Mutating a minibinder against a hemerythrin family protein

The target was a hemerythrin family protein from Campylobacterales, possibly a single domain of it.

Target sequence: MLPVWKSRYSVNHTGLDAQHKELFRLAAQVYGLDASAATKARISSLMQAFYAYIKNHFSEEEEYMRIIGYPKLEEHRKQHQEITASLNKIIKQSQSLKEIRVSMRMVVKLWLVNHILEHDMQYERWRKKERHRKIQEADEEYEDI

Starting minibinder: MSREARELRREARELIEAAERAASSGSSSSRSRIRRRRDELYNRIERYLKNNDDYDEELIILYLRVLVL

The predicted pose of the binder on its target:
């Protein structure tokens, strides 16, 4: 089953949390695509919105990771590139809307589980640890005086 | 199928082919020209799909392929 947004997935950044919430919403709509005529009417706009939003999100997330000094930024950026390449491949190689629907359901499910819930949470866990480490260093310097 | 849809499909196929050639040749000015053509054509196809109910599957697929150029 596709996960839904929960507050424990927060990365304590209002903008990125809003982007993650919107990506969960778009992912649910992609995952819910079926063979109906209504889906044909919506698939192009939904795919455009999803593709554009994910590219913008990756760019802003990478900038955030650079600003906070996340040491595994390049590994995370590579994961973003692999996801983008998978999306491009589906679009370029699929011969029918059915193929696009089926392939996108799998990518959206795997992407949410592996990327947001696991890898994005890693940079927040690192950030919390780094903040506590800096607080301890400041306290030790003050005590030495 | 409308005449406009046929023209948009033709233009999309031509642009995709041109983009493949530009990727092979490596020219940066060719790639920039492709991106400008992409943005213009993408908007025209999007407008067509929003305003028409013919649900042309080939045009929808070509639209998505233009989007990712």
């Amino acid at each position: 089953m596709l996960p839904v947004w929960k507050s424990r997935y927060s990365v304590n950044h209002t903008g990125l949390d809003a982007q993650h919430k919107e990506l969960f919403r778009l992912a649910a709509q992609v995952y819910g695509l079926d063979a109906s005529a209504a889906t044909k009417a919506r698939i192009s706009s939904l795919m455009q919105a999803f593709y554009a939003y994910i590219k913008n999100h990756f760019s802003e997330e990478e900038e955030y990771m650079r600003i906070i000094g996340y040491p595994k930024l390049e590994e995370h950026r590579k994961q973003h590139q692999e996801i983008t390449a998978s999306l491009n491949k589906i679009i370029k190689q699929s011969q029918s809307l059915k193929e696009i629907r089926v392939s996108m359901r799998m990518v959206v499910k795997l992407w949410l589980v592996n990327h947001i819930l696991e890898h994005d949470m890693q940079y927040e866990r690192w950030r919390k640890k780094e903040r506590h480490r800096k607080i301890q260093e400041a306290d030790e310097e003050y005590e030495d005086i | 199928m409308s005449r406009e849809a046929r023209e948009l499909r033709r233009e999309a196929r031509e642009l995709i082919e041109a983009a493949e050639r530009a990727a092979s040749s490596g020219s940066s000015s060719s790639r920039s020209r492709i991106r400008r053509r992409r943005d213009e054509l993408y908007n025209r196809i999007e407008r067509y799909l929003k305003n028409n109910d013919d649900y042309d599957e080939e045009l929808i697929i070509l639209y998505l392929r233009v989007l990712v150029l």

All structures and outcomes here were computed, with a model's rating of the interface standing in for any measurement.

The first variant was Glu57Lys, in the binder's third helix. Glu57 rested against the target's Leu97 and formed a hydrogen bond with its backbone. With lysine there, predicted binding was far weaker, and the starting design remained the incumbent, the best design so far. The model could not place the variant with confidence. Reversing the charge probably removed a hydrogen bond acceptor while bringing a positive group near the target's Lys40.

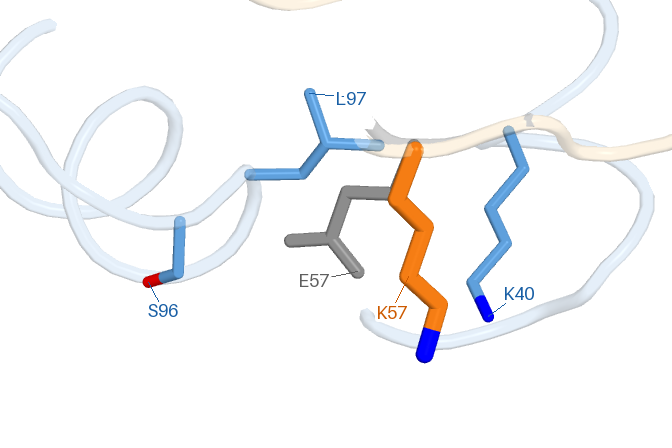
Glu57Lys laid onto the earlier design's pose, with the old side chain gray, the new one orange, and the target's Lys40, Ser96 and Leu97 blue. Dashes in these pictures mark polar contacts in a single prediction; a bond that most other predictions lack is treated as absent in the text.

Farther along that helix came Tyr63Leu, replacing a ring that lay against the target's Ser44 and Gln48. This variant was superior by the score and became the incumbent. Leucine kept the contact with Ser44 but no longer reached Gln48. The bulky ring may have crowded these polar residues, and leucine also suits a helix well.

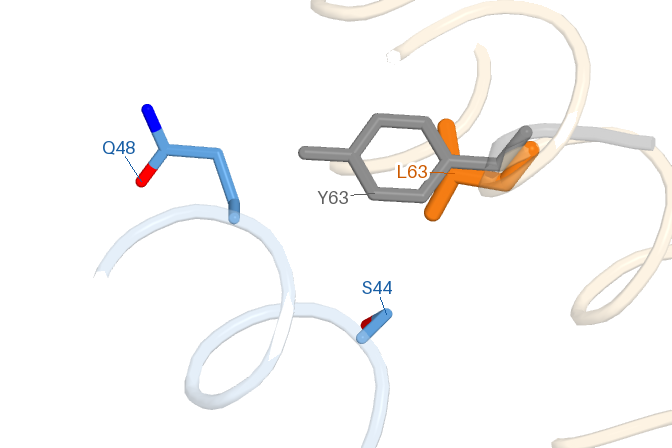
Tyr63Leu beside the target's Ser44 and Gln48.

Leu67Met changed a binder residue one turn later, where leucine touched the target's Gln48 and Tyr51. The mutation was predicted to be advantageous and was carried forward with Leu63. Methionine had the same partners, while the binder's Glu57 picked up the target's Lys40 and the binder's Ile60 picked up Ser44. A flexible, unbranched chain may have fitted better against the tyrosine ring, letting the whole helix settle closer.

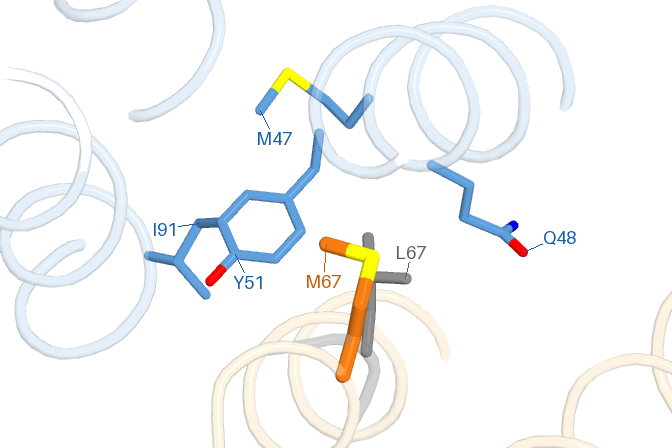
Leu67Met among the target's Met47, Gln48, Tyr51 and Ile91.

Ile60Val trimmed a methyl group from a third-helix residue that now touched the target's Lys40, Ser44 and Leu97. Predicted binding was essentially unchanged, so the incumbent kept isoleucine. Valine retained Ser44 and Leu97 and lost Lys40, suggesting that this last contact contributed little.

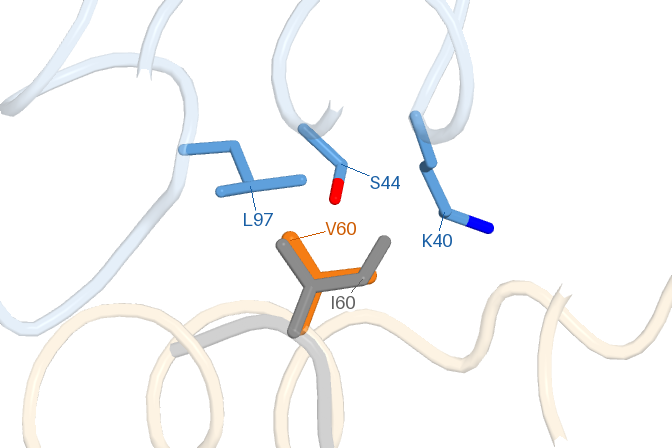
Ile60Val with the target's Lys40, Ser44 and Leu97.

In the binder's second helix, Glu46Ser shortened and neutralized a residue that only grazed the target's Gln48. The change was predicted to be tolerated, without a gain, and was not kept. Serine made similarly faint contact with Gln48, so the negative charge seemed neither to help nor to hurt much.

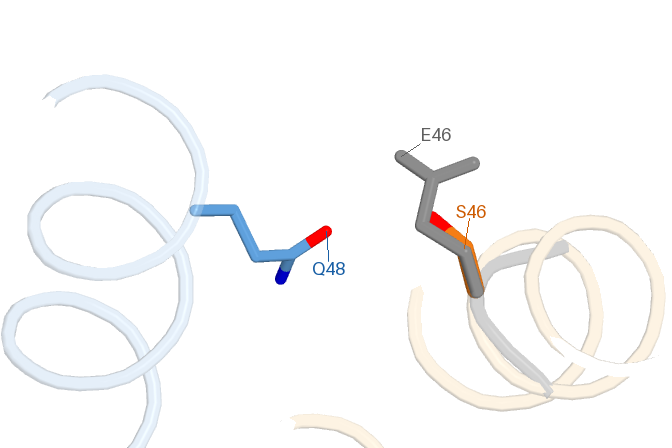
Glu46Ser near the target's Gln48.

Glu46Arg put a long, positive side chain at the same binder position, again replacing the glutamate that brushed Gln48. It was far inferior by the score, and Glu46 stayed. No reliable binding pose emerged. Since serine had shown that the glutamate was dispensable, the trouble probably lay in arginine's own size or charge, perhaps because this part of the target is rich in lysine.

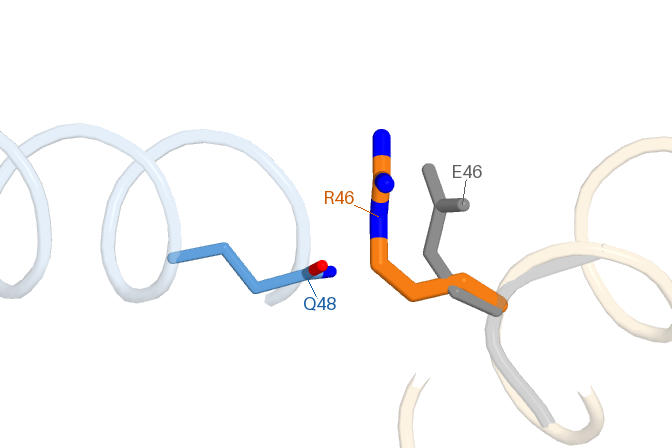
Glu46Arg laid onto the earlier design's pose, near the target's Gln48.

Next was Glu57Pro. In the incumbent, Glu57 touched the target's Lys40 and Leu97 and was still hydrogen bonded to the Leu97 backbone. Predicted binding was weaker, and the variant was dropped. The binder adopted a different pose, in which proline met the target's Ile91 instead. Proline's side chain cannot hydrogen bond, and its ring constrains the backbone. Together with the lysine result, this suggested that glutamate helped hold the helix in its original position.

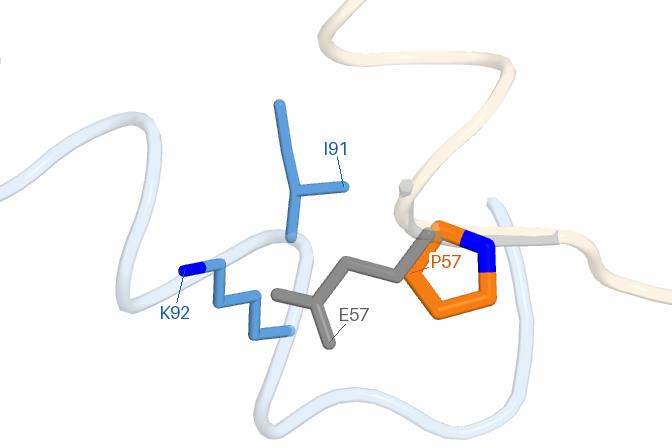
Glu57Pro with the old binder laid onto the new pose, near the target's Ile91 and Lys92.

Ile61Arg replaced a hydrophobic third-helix residue that sat against the target's Ser96 and Leu97, where a loop runs into a helix. The mutation was predicted to be severely damaging, and the incumbent stood. The model found no convincing arrangement for the complex. A long, charged side chain was probably a poor match for a snug site beside a leucine, where it would have to give up favorable interactions with water.

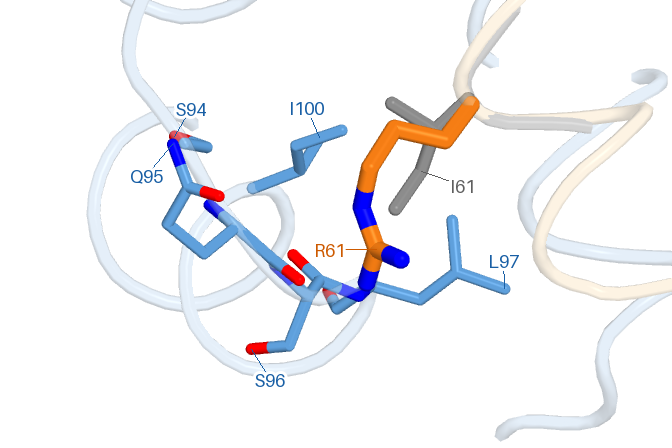
Ile61Arg laid onto the earlier design's pose, with the target's Ser94, Gln95, Ser96, Leu97 and Ile100.

Ile61Val took a methyl group off the same isoleucine, the neighbor of the target's Ser96 and Leu97. This variant was inferior by the score and was set aside. Valine still touched both residues, and the binder's Val68 gained a contact with the target's Asn88. However, the binder's Arg65 lost its hydrogen bonds to the backbone of the target's Ile91 and Ser94. The smaller side chain may have let the helix shift, moving the arginine out of alignment.

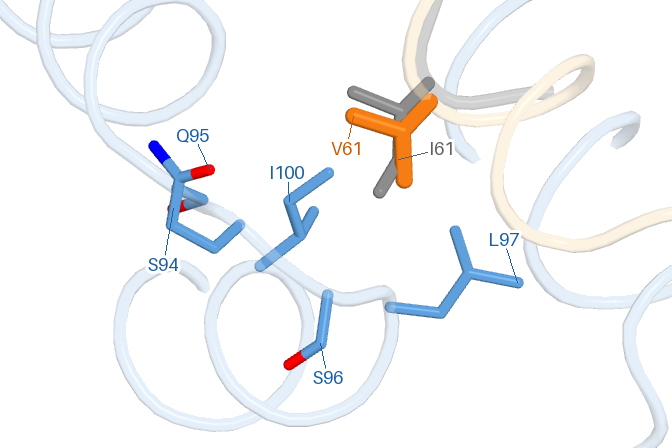
Ile61Val with the target's Ser94, Gln95, Ser96, Leu97 and Ile100.

Leu64Met altered the middle of the binder's third helix, where leucine leaned on the target's Met47. Predicted binding came out weaker, so Leu64 was retained. Methionine kept Met47 and extended to the target's Ile100, while the binder's Glu57 lost touch with Lys40. The extra reach may have nudged the helix, or this site may prefer leucine's compact, branched shape. The swap that helped at position 67 did not transfer here.

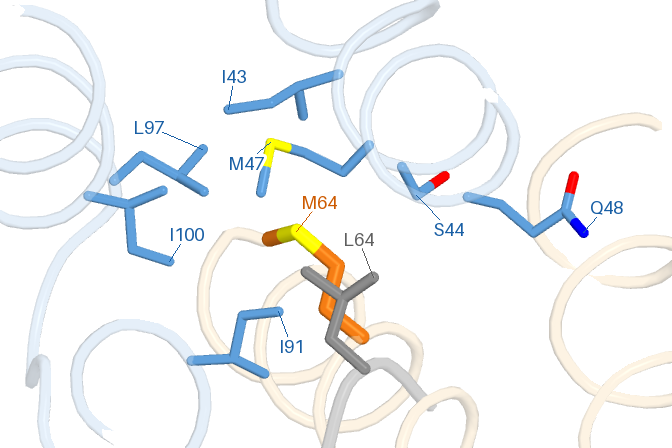
Leu64Met among the target's Ile43, Ser44, Met47, Gln48, Ile91, Leu97 and Ile100.

Glu46Asn returned to the second-helix glutamate and its glancing contact with the target's Gln48. Predicted binding was stronger, and this variant, which also carried Leu63 and Met67, became the incumbent. Asparagine formed a hydrogen bond with Gln48. Amides can both donate and accept hydrogen bonds, so they pair readily. Length and geometry probably mattered too, since neither the shorter serine nor the longer glutamate had made a firm contact, and arginine had left no dependable pose.

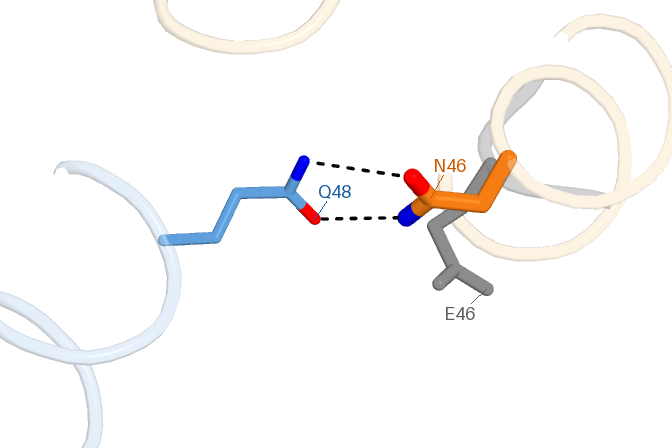
Glu46Asn beside the target's Gln48.

Ser24Arg added a positive charge to the binder's first helix, at a residue with no consistent target contact. The variant was level with the incumbent by the score and was not adopted. Arginine did not engage the target either, which probably explains why it was harmless here after being so costly at positions 46 and 61.

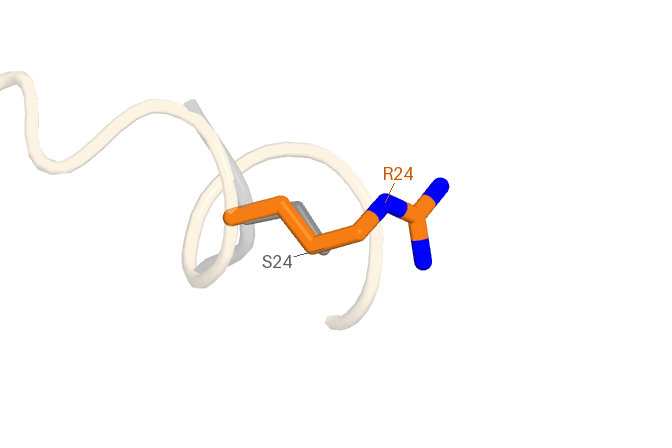
Ser24Arg, with no target residue close enough to be drawn.

Ile61Leu swapped the binder's isoleucine, still against the target's Ser96 and Leu97, for its isomer. The mutation was predicted to be tolerated, though no better, and Ile61 stayed. Leucine kept both partners. The binder's Arg65 lost its contact and backbone hydrogen bond with the target's Lys92, but held on to Ile91 and Ser94, whose bonds had broken in the valine variant. Position 61 thus appeared to need a hydrophobic side chain of about isoleucine's volume, with some freedom in branching.

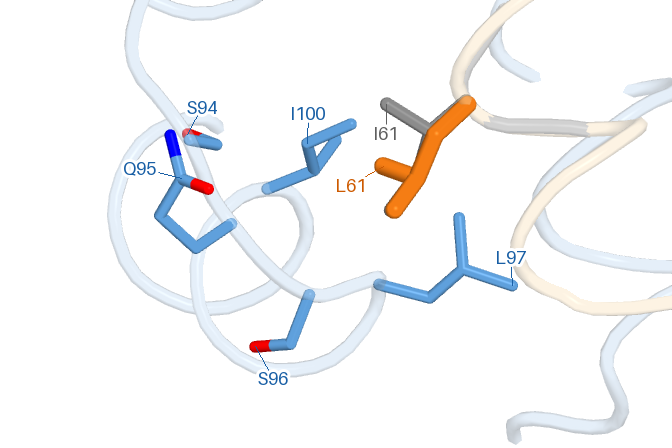
Ile61Leu with the target's Ser94, Gln95, Ser96, Leu97 and Ile100.

Ala22Val enlarged a residue in the binder's first helix that had no lasting contact with the target. Predicted binding hardly moved, and the incumbent was unchanged. Valine also stayed clear of the target, so the added bulk presumably had no bearing on the interface.

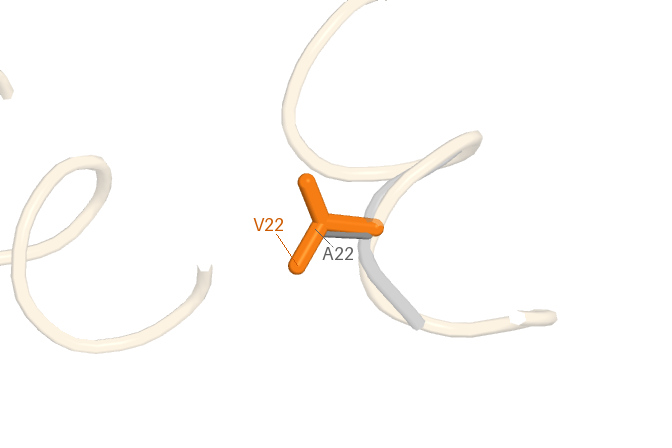
Ala22Val, with no target residue near enough to show.

Ile60Val was then tried in the design containing Asn46, where Ile60 still touched the target's Lys40, Ser44 and Leu97. Once again the two were comparable by the score, and isoleucine was kept. Valine gave up Lys40, while Tyr55, in the binder loop before the third helix, gained contacts with the target's Lys40 and Ser44. The tyrosine may have compensated, although the earlier valine variant had fared as well without that help.

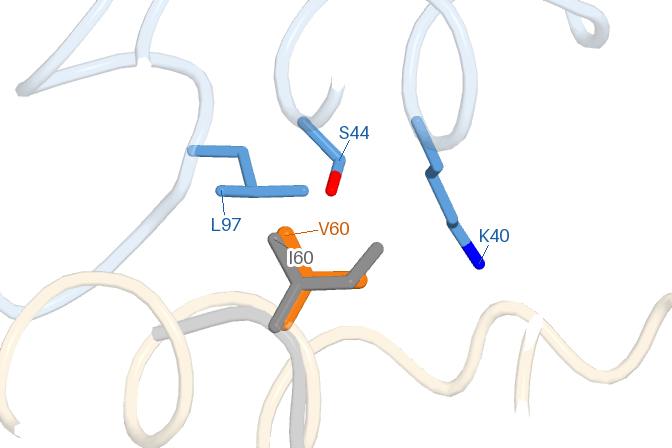
Ile60Val in the Asn46 design, with the target's Lys40, Ser44 and Leu97.

Met67Trp placed a large aromatic side chain where the binder's methionine lay against the target's Gln48 and Tyr51. The mutation was predicted to be highly damaging, and Met67 remained. Tryptophan kept both partners and added the target's Ala52, and the binder's Leu64 gained Ser44. But the binder's Asn46 lost its hydrogen bond to Gln48, and its Ile60 came away from Lys40 and Ser44. The rigid indole probably acted as a wedge, gaining local contact at the expense of the fit elsewhere.

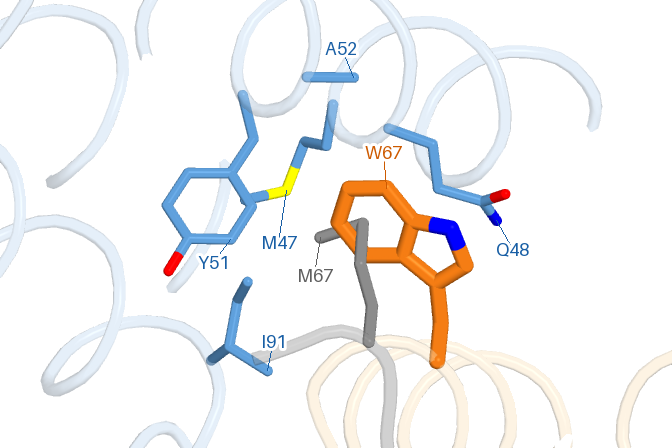
Met67Trp among the target's Met47, Gln48, Tyr51, Ala52 and Ile91.

Glu57Lys was also tried on the current incumbent. Here Glu57 touched the target's Lys40, Ser96 and Leu97 and hydrogen bonded to the Leu97 backbone. Predicted binding was much weaker, and the glutamate stayed. This time the model did give a pose, in which lysine touched only Lys40 and the hydrogen bond was gone. The gains at other positions apparently could not offset losing that bond and setting like charges side by side.

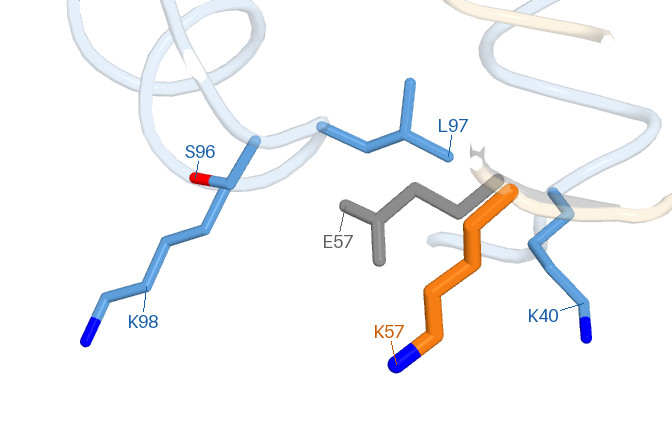
Glu57Lys with the target's Lys40, Ser96, Leu97 and Lys98.

Ser32Ala removed a hydroxyl from the binder's second helix, at a position without any regular target contact. The change was predicted to be neutral and was not carried forward. Alanine made no steady contact either, and any benefit from its greater helix preference did not show at the interface.

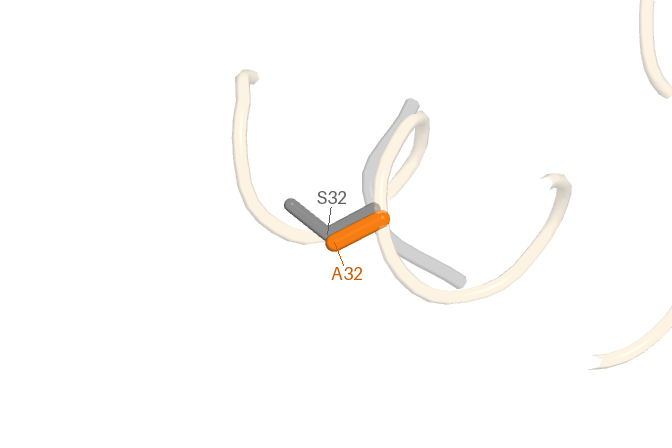
Ser32Ala, with no target residue within drawing range.

Ser25Gly stripped the side chain from a first-helix residue of the binder that likewise had no stable partner on the target. Predicted binding was about the same, and the incumbent held. Glycine also lay away from the target, where its extra flexibility seemed to matter little.

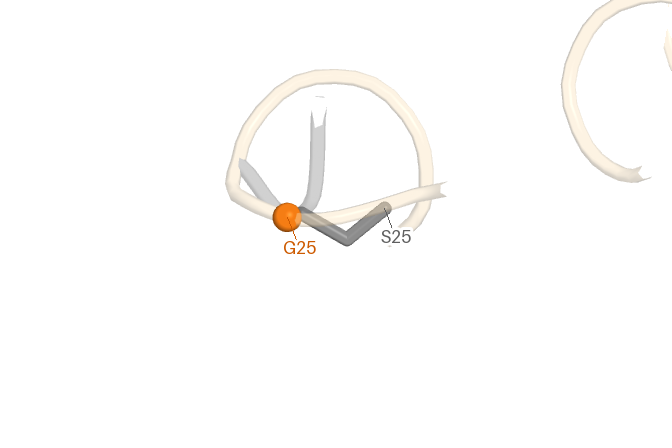
Ser25Gly, with no target residue close enough to appear.

The best design overall carried Glu46Asn, Tyr63Leu and Leu67Met. It was far superior to the starting design by the score, and its interface was modelled with confidence.

Final minibinder: MSREARELRREARELIEAAERAASSGSSSSRSRIRRRRDELYNRINRYLKNNDDYDEELIILLLRVMVL

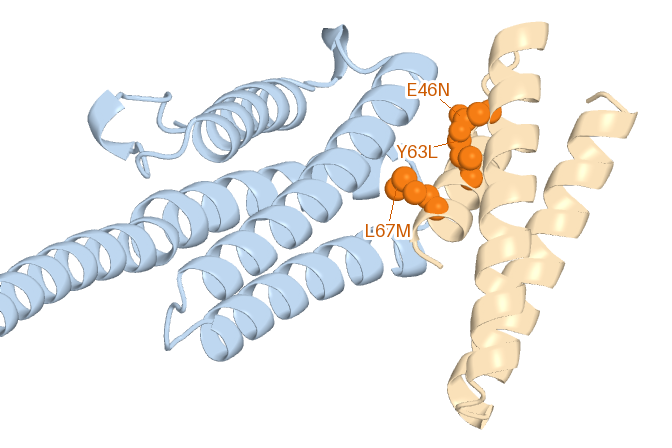
The whole final complex, with the target pale blue, the binder pale orange, and the side chains that differ from the start as orange spheres.

The predictions favored a binder whose third helix carried most of the interface, with a close-fitting hydrophobic face. Position 61 wanted isoleucine or leucine against the target's Ser96 and Leu97, while position 60 accepted isoleucine or valine. Leucine did better than methionine at 64, against the target's Met47, and methionine was the best residue tried at 67, against Gln48 and Tyr51. At 63, leucine was preferred to tyrosine, even though it made no steady contact in the final model.

Polar contacts framed that face. The predictions favored glutamate at 57, bonded to the target's Leu97 backbone, and asparagine at 46, bonded to Gln48. In the final model, the binder's Tyr42 also bonded to Gln48, Tyr55 touched Ala41, Arg65 bonded to the backbone of Ile91, Lys92 and Ser94, and Val68 sat against Tyr51, Ile91 and Lys92. These binder residues were never mutated, so their importance was untested.

The models argued against positive side chains at binder positions 46, 57 and 61, proline at 57, a residue as small as valine at 61, and one as bulky as tryptophan at 67. Mutations away from the target made little difference, and an added contact was no guarantee of stronger predicted binding when it disturbed the rest of the interface.